Substitutions in a minibinder against macrocin O-methyltransferase

The starting design was a 63-residue, four-helix minibinder that lay against a surface formed largely by loops on its target, macrocin O-methyltransferase from a Betaproteobacteria bacterium.

Starting design: SLRERTLEIGENGTIDDALKLAREVIDDNAPYMTEEEKKASEKMYEVLKKIPLDIIIEVLLMV

Target: MLLKRLFEATQRARVARAGPATPRVELPRVELPLEEERRLYEAHGRAPVERHLDILFGDYRIGDERFIDMYREAMRVTGTVLTPFNVFQRFDTRAQLCRYLLATLDVPGRRAECGAYRGATALLLCRAMRSRQPSFDGQAMHLIDSFSGTSHNVAQDLIAVRDTDRNGDVRMAEFFEAGKTDASEEAVRAAFASEFPAVAVHAGWIPAVLSSLPESSWAFVHLDVTLYEPTLAALAYFHPRLSSGGVILCDGSIFCPGAEAAFRSYCERNALGYAVLGHREYVLTNEAR

Co-folded model of the target and the binder:
């Protein structure tokens, strides 16, 4: 993979020991050999997505609760619809987010979910925090979203699509139409009001909305903003403010290359090593001093 | 198996082969889906009709 070769080269030149081993807690990875994965599929037939995910991650638990139950409940409460294709807010990446989050419990600083959308990921993160800190009420957790859809696409955000109007020729097009969303700021605030009343919601566009954040170091940041320019801007804001032992995770999208391109560009420009966990989940750590 | 069929289509198949397989995924999961989930799955299918084969294959490998 081109990304992995670039990551390895950067690691050797700058931070050879700073790769995926930087996180304080080793993530349990469900790394099944292809033969074992095939055997599980054959044994269960064309199992529903939910059953397949249980097999892949085993019975992963946060406190006394199965992660799959927490994940489903967060999706249900926020009205976030699942499909068998599992391409958005994937179960495996959300499990990884929770493990990295909990690995930062002793790291000073605030925590952020950028691109909160309907709040499913943020709710899951808050409930994971509470499983380890029973008095957690959302304090120092920050949700950031425009609640107005995505901004304008740039060239890095475009994907190849078939142009049925031009004899099926391939053209570059935006996948995420600017200004379209079915997320509501009011609904997100309501979803957190009872359980996590101390959560801070910042409605606005990146980078401008970031000026509403308190001056702070950050222990954990999740970027799920899809597009090149807001992802790059969020990295430029949060990375210099990342606590020693802190982490930034960034969702890549199969349908929009912008976030991945921004993450790679930021790391290359700053000579930083990074890791890719599972499918398209990018991780940047601030090594302990 | 779904994974083996997906990889074969990626190497030797067509977009129509991949879309047929995507339809099978939706149909096989339909008994376990709510009406909202079915609707979202149909919207995803319409997206798959417009994108290159290699991206469709990547989506199918994540099923």
């Amino acid at each position: 993979m081109l990304l992995k070769r670039l990551f390895e080269a950067t690691q050797r030149a700058r931070v050879a020991r700073a790769g995926p081993a930087t996180p304080r807690v080793e993530l349990p990875r469900v790394e099944l050999p292809l033969e074992e994965e095939r055997r599980l599929y054959e044994a269960h037939g064309r199992a529903p997505v939910e059953r397949h995910l249980d097999i892949l991650f085993g019975d992963y638990r946060i406190g006394d609760e199965r992660f799959i139950d927490m994940y489903r409940e967060a999706m249900r409460v926020t009205g976030t619809v699942l499909t068998p294709f599992n391409v958005f807010q994937r179960f495996d990446t959300r499990a990884q987010l929770c493990r990295y989050l909990l690995a930062t419990l002793d790291v000073p600083g605030r925590r952020a979910e950028c691109g909160a959308y309907r709040g499913a990921t943020a709710l899951l993160l808050c409930r994971a925090m509470r499983s380890r800190q029973p008095s957690f009420d959302g304090q120092a957790m920050h949700l950031i979203d425009s609640f107005s859809g995505t901004s304008h696409n740039v060239a890095q955000d475009l994907i190849a699509v078939r142009d049925t109007d031009r004899n099926g020729d391939v053209r570059m097009a935006e996948f995420f139409e600017a200004g379209k969303t079915d997320a509501s700021e009011e609904a997100v605030r309501a979803a957190f009001a009872s359980e996590f009343p101390a959560v801070a919601v910042h409605a606005g566009w990146i980078p401008a909305v970031l000026s509403s954040l308190p001056e702070s170091s950050w222990a954990f940041v999740h970027l799920d903003v899809t597009l090149y320019e807001p992802t790059l801007a969020a990295l430029a804001y949060f990375h210099p403010r990342l606590s020693s032992g802190g982490v930034i995770l960034c969702d890549g999208s199969i349908f929009c290359p912008g976030a991945e391109a921004a993450f790679r560009s930021y790391c290359e420009r700053n000579a930083l090593g990074y890791a890719v966990l599972g499918h398209r989940e990018y991780v940047l750590t601030n090594e302990a001093r | 198996s779904l994974r083996e069929r997906t990889l074969e289509i990626g190497e030797n198949g067509t977009i129509d082969d991949a879309l047929k397989l995507a339809r099978e995924v939706i149909d096989d999961n339909a008994p376990y889906m709510t009406e909202e989930e079915k609707k979202a799955s149909e919207k995803m299918y319409e997206v798959l009709k417009k994108i290159p084969l290699d991206i469709i294959i990547e989506v199918l490998l994540m099923v």

All structures were computed, and the effect of each substitution was inferred from the predicted interface, not measured.

The binder's second, third and fourth helices surrounded target Phe85, which met Ala22, Val25, Ile26, Met44, Leu48, Val59 and the terminal Val63. An overlapping group of nonpolar side chains covered target Phe255. The backbone of binder residues 49 to 51 hydrogen-bonded to target Arg162, and binder Glu58 formed a salt bridge with target Arg280. Each mutant was made from, and compared with, the best design so far, termed the incumbent.

The A22P, I55A, E58S mutant came out behind the starting design in the prediction. Pro22 still touched target Phe85, but Ala55 no longer reached target Phe255, and Ser58 lost the hydrogen bond to target His279 and the salt bridge to target Arg280. Both the shortened side chains and a proline within a helix were plausible causes.

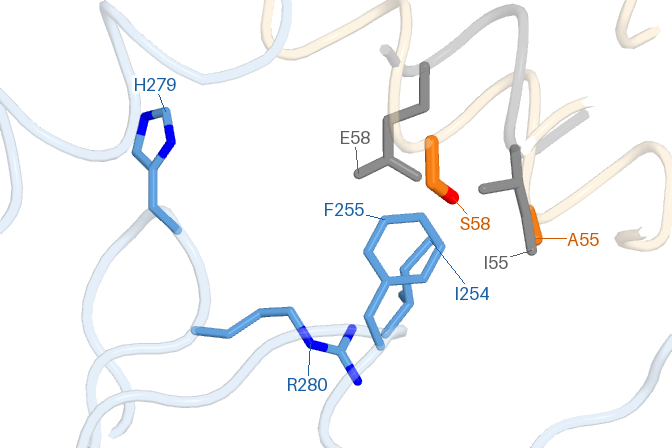
E58S and I55A beside target Ile254, Phe255, His279 and Arg280, with old side chains gray, new ones orange and target residues blue. Here and below, any dashes link polar atoms that lie close in one sampled model; the text counts only contacts that most of the models share.

Predicted binding was weaker with E4K, A40V and V63I. Val40 gained contact with target Val81 and Thr83, and Ile63 stayed on target Phe85 while its backbone bonded to target His52. The charge reversal at position 4, however, removed a salt bridge to target Arg38, and binder Val25 left target Phe85. These losses may have outweighed the gains.

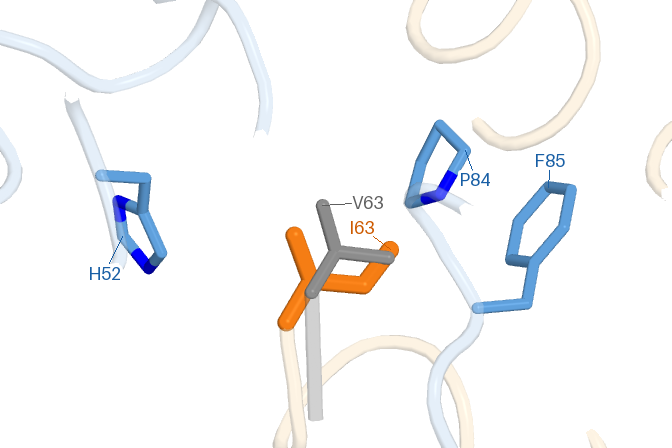
V63I with target His52, Pro84 and Phe85.

The pair L2H and A22P underperformed in silico. Leu2 had only grazed target Arg46, and His2 made no lasting contact. Pro22 remained on target Phe85, yet binder Met44 lost target Phe88, and binder Met62 lost target Arg90 and Ile254. Proline cannot donate a helical hydrogen bond, so it may have distorted the bundle.

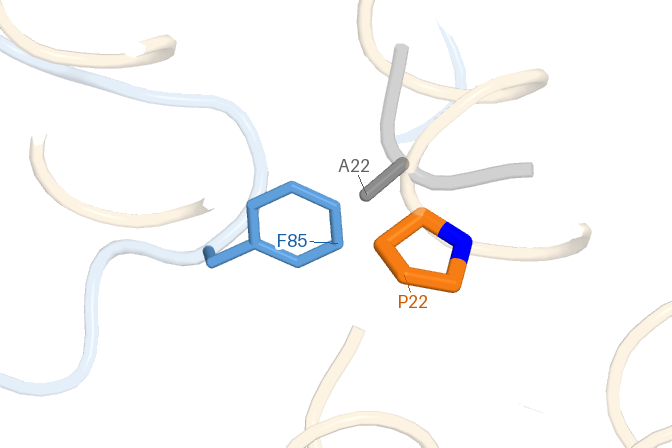
A22P next to target Phe85.

E4Y with I51P fell far behind in the prediction. The binder could not be placed reliably, leaving only the old contacts as a guide. Tyrosine lacks the charge that had paired Glu4 with target Arg38. Ile51 had rested on target Phe255 and bonded through its backbone to target Arg162, an arrangement that proline could have disrupted.

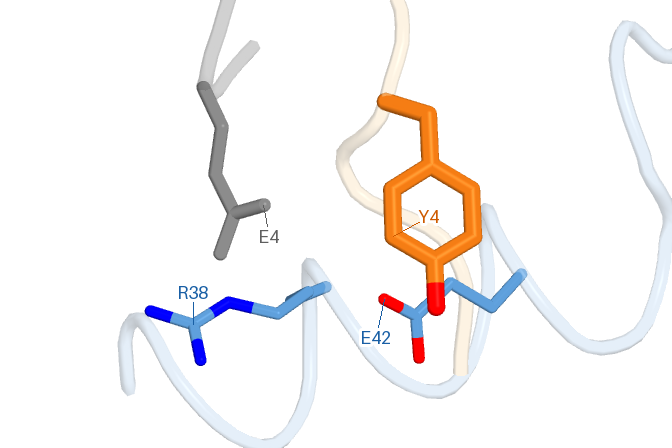
E4Y, laid onto the earlier design's pose, near target Arg38 and Glu42.

The mutant carrying V47I, L48F and I55K outperformed the starting design in silico and became the incumbent. Ile47 kept target Phe175 and Phe255, while Phe48 set an aromatic ring against target Phe85 and added a backbone hydrogen bond to target Arg162. Lys55 traded target Phe255 for target Ile159 and Ile254, despite the like charge of target Arg280 nearby. Binder Ile51 also gained target Phe175, and binder Leu60 gained target Phe85, although contacts with target Val81, Val87 and Phe88 lapsed. Fuller packing around the aromatic residues was a likely explanation, but no one substitution could be credited.

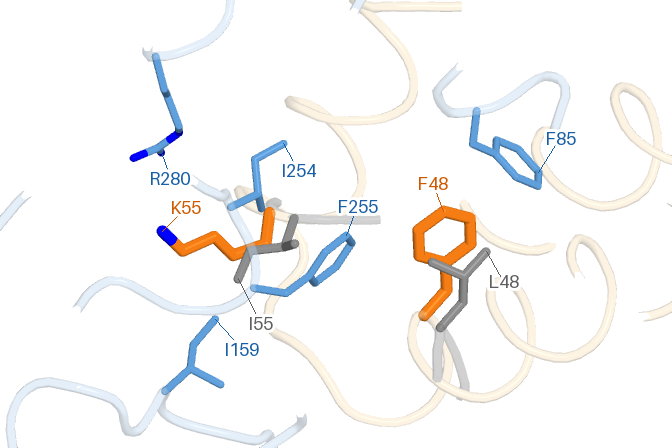
I55K and L48F among target Phe85, Ile159, Ile254, Phe255 and Arg280.

Against this incumbent, R3A, A22P and V59T made predicted binding much weaker. Position 3 had little contact before or after, and Pro22 retained target Phe85. Val59 had touched target Phe85, Ile254 and Phe255, whereas Thr59 kept only the last, and the binder shifted. A hydroxyl in this nonpolar cluster may have compounded strain from the proline.

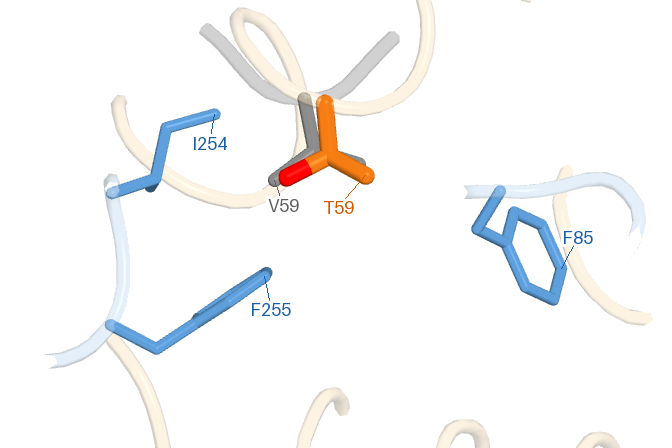
V59T with target Phe85, Ile254 and Phe255.

Together, A22M, K50R and L60F were expected to hurt greatly. The larger Met22 and Phe60 both stayed on target Phe85, but binder Met44 and Phe48 lost it, which suggested crowding around the ring. Arg50 preserved the backbone bond to target Arg162 but gave up target Val161 and brought its positive charge close to target Arg171.

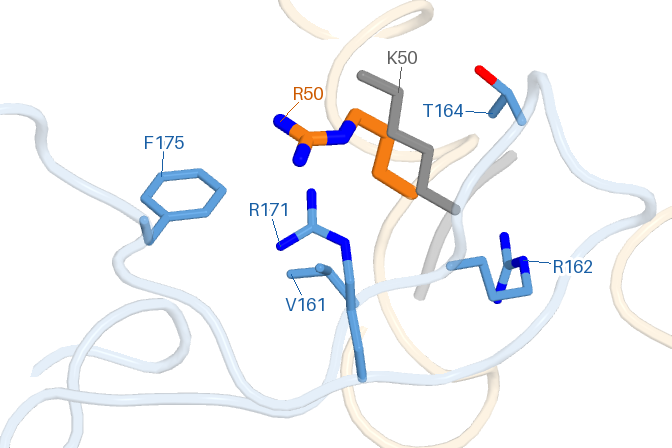
K50R near target Val161, Arg162, Arg171 and Phe175.

The I15G, F48A, L61M mutant underperformed by a wide margin in silico. Gly15 lost the contact of Ile15 with target Arg162. Ala48 lost both target Phe85 and the backbone bond to target Arg162, and binder Leu60 also came away from the ring. Position 61 stayed clear of the target. Removing two large nonpolar side chains probably left the interface underfilled.

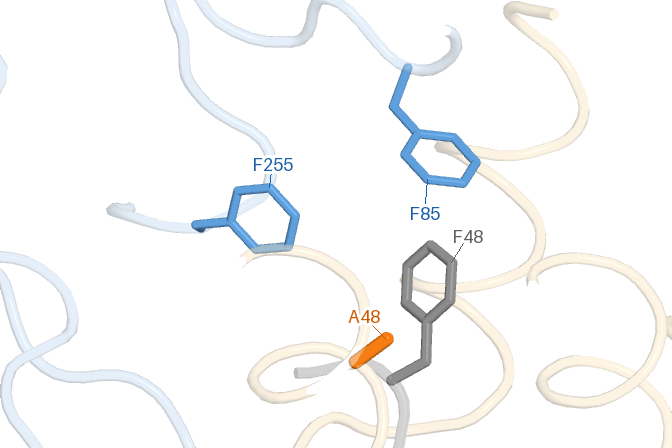
F48A beside target Phe85 and Phe255.

With V25A and M62Q, the design came out behind in the prediction. Val25 had sat against target Pro84 and Phe85, which alanine scarcely reached. Met62 had touched target Gln89, Ile254 and His279, while Gln62 hydrogen-bonded to target Arg90 and His279. The new polar bonds may not have made up for the thinner packing at position 25.

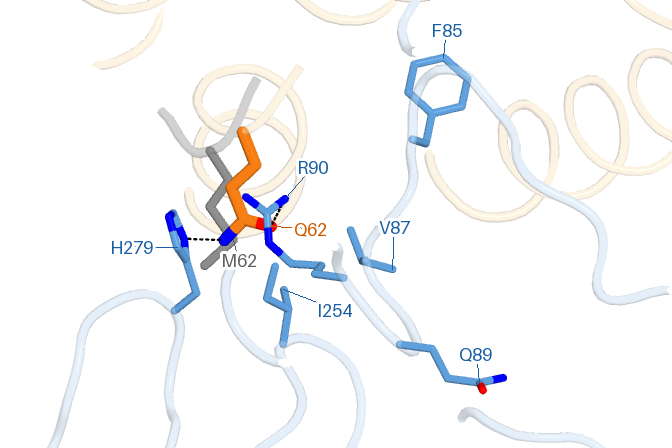
M62Q with target Gln89, Arg90, Ile254 and His279.

E37Q and K50V left predicted binding essentially unchanged, and the incumbent was kept. Gln37 turned a glancing contact into packing against target Val81 and a hydrogen bond to the backbone of target Leu82. Val50, like lysine, touched target Val161 and bonded to target Arg162 through the main chain, an interaction that needs no charged side chain. Binder Ile51 lost target Phe175, so gains and losses may have cancelled.

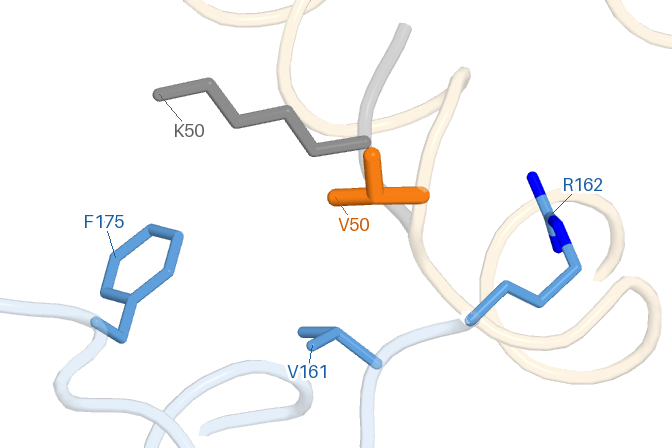
K50V alongside target Val161, Arg162 and Phe175.

Predicted binding was far weaker for A22W, A40I and V63Q. No dependable bound arrangement emerged. Ala22 and Val63 had both bordered target Phe85, where a bulky tryptophan or a polar glutamine could have fitted poorly. Ala40 had only skimmed target Val81 and Thr83, and the part played by isoleucine was unclear.

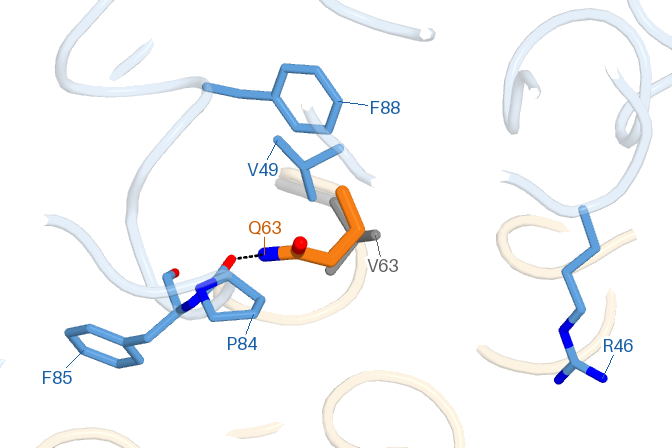
V63Q near target Arg46, Val49, Pro84, Phe85 and Phe88.

A22Y combined with P52I came out far behind in the prediction. Here too the binder's position was uncertain. Tyrosine may have been too large for the space beside target Phe85. Pro52 had made only faint contact with target Ala160 and Arg162, but its rigidity may have shaped the loop that followed the backbone bonds.

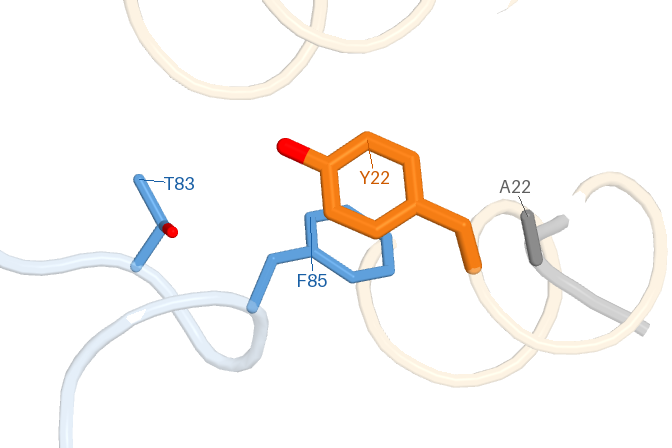
A22Y, laid onto the earlier design's pose, by target Thr83 and Phe85.

S1D and M62Q gave stronger predicted binding, and both were carried forward in a new incumbent. Neither serine nor aspartate at position 1 held a target contact, and Gln62 kept target Gln89 and His279 while losing target Ile254, so these contacts did not explain the gain. Aspartate can stabilize the start of a helix, and glutamine suits polar neighbours. Because M62Q had fallen behind when paired with V25A, the result suggested that V25A had been the liability there.

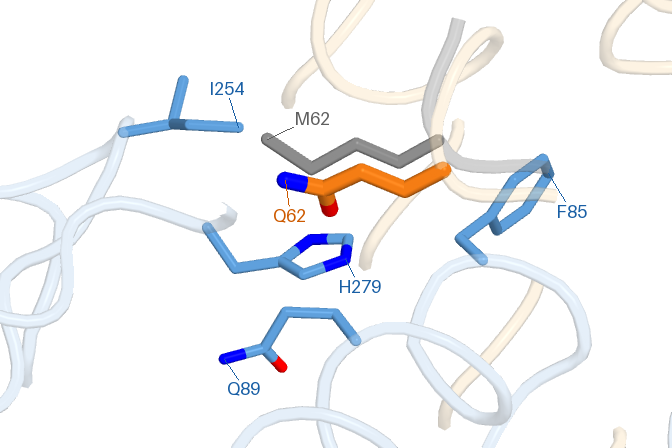
M62Q beside target Phe85, Gln89, Ile254 and His279.

The R3F, D28E, L61I mutant underperformed the new incumbent in silico. Phe3 exchanged a salt bridge with target Glu26 for contact with target Leu6, Glu28 reached target Pro48 more fully than aspartate had, and position 61 remained off the interface. The binder shifted and its Gln62 lost target Gln89, perhaps because the salt bridge had helped orient it.

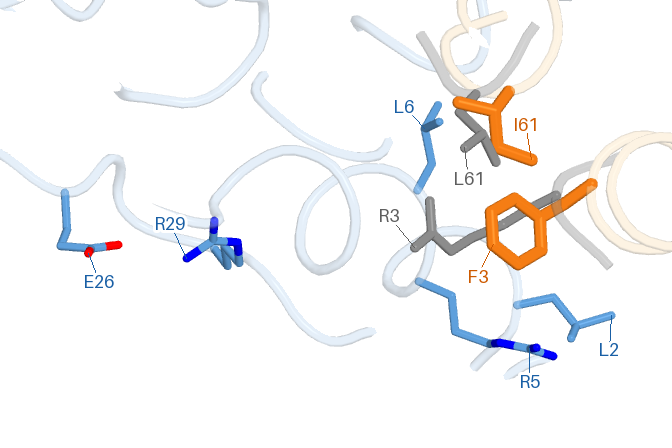
R3F and L61I with target Leu2, Arg5, Leu6, Glu26 and Arg29.

E37K, E58Q and L61V were together expected to hurt severely. The complex could not be modelled with confidence. Glu58 had touched target Ile254 and paired with target Arg280, and neutralizing it may have left binder Lys55 facing that arginine without a countercharge. Glu37 had only brushed target residues 81 to 83 and Leu61 had no regular partner, though neither substitution could be excluded as a cause.

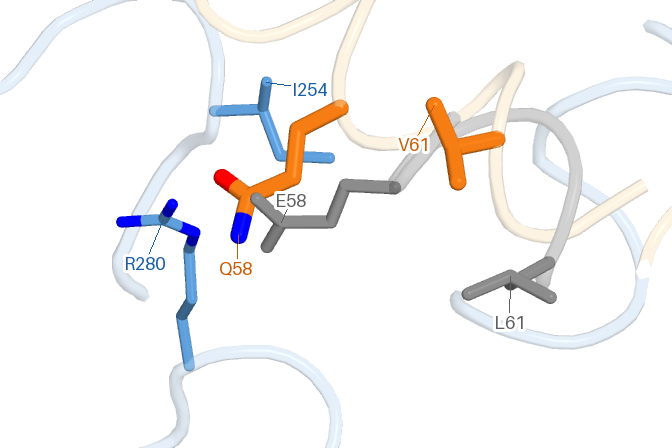
E58Q and L61V, laid onto the earlier design's pose, with target Ile254 and Arg280.

A22V, I47M and F48I weakened predicted binding. Val22 kept target Phe85, and Met47 kept target Phe175 and Phe255. Ile48 touched target Phe85 and Phe255 but lacked the backbone bond to target Arg162, and binder Leu60 lost target Phe85. The branched side chains may have fitted around that ring less well than alanine and phenylalanine.

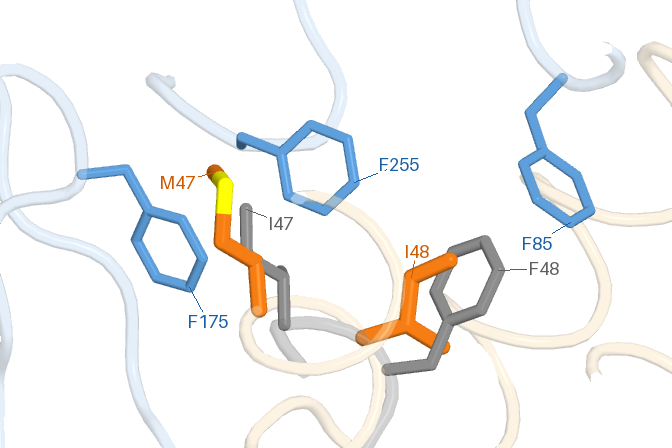
F48I and I47M against target Phe85, Phe175 and Phe255.

The D1Y, L61G mutant trailed far behind in the prediction. Tyr1 made a fleeting contact with target Tyr41, position 61 made none, and binder Arg3 and Asp28 even gained salt bridges to target Glu37 and Arg46, respectively. The contacts thus did not account for the drop. Glycine may instead have destabilized the fourth helix.

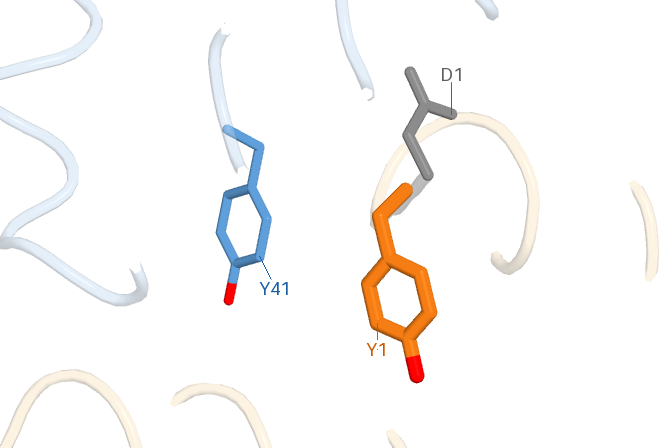
D1Y near target Tyr41, with the old binder laid onto the new pose.

The best design overall carried S1D, V47I, L48F, I55K and M62Q. Its interface was confidently modelled, and its predicted binding was far stronger than that of the starting design.

Final design: DLRERTLEIGENGTIDDALKLAREVIDDNAPYMTEEEKKASEKMYEIFKKIPLDKIIEVLLQV

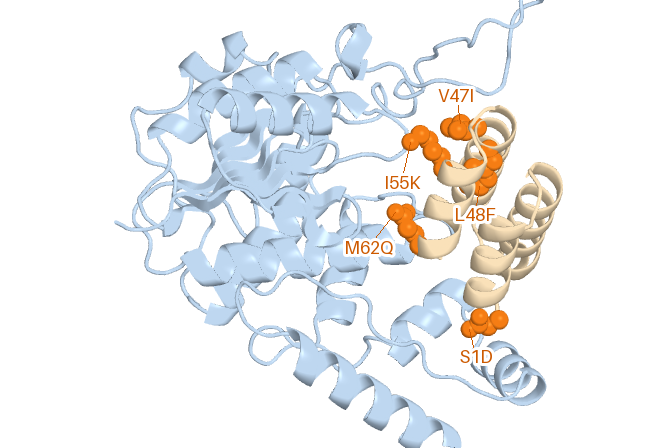
The whole final complex, with the target pale blue, the binder pale orange and side chains that differ from the start as orange spheres.

Taken together, the predictions favored a close-fitting nonpolar pocket for target Phe85, lined by a small Ala22, an aromatic Phe48, and Val25, Ile26, Met44, Val59, Leu60 and Val63. They also favored aliphatic residues at binder positions 47 and 51 over target Phe175 and Phe255, with the backbone of positions 48 to 51 bonded to target Arg162. At the polar edge, the preferred design kept an acidic Glu58 opposite target Arg280, laid the long chain of Lys55 along target Ile159 and Ile254, and placed Gln62 by target Gln89 and His279.

Because substitutions were always made in groups, the features to avoid remained inferences. The predictions disfavored mutants with proline or larger residues at binder position 22, alanine at 25 or 48, polar residues at 59 or 63, proline at 51, or no negative charge at 58. Every mutant that replaced binder Leu61 also fell behind, which suggested preserving the helices behind the interface as well as the side chains within it.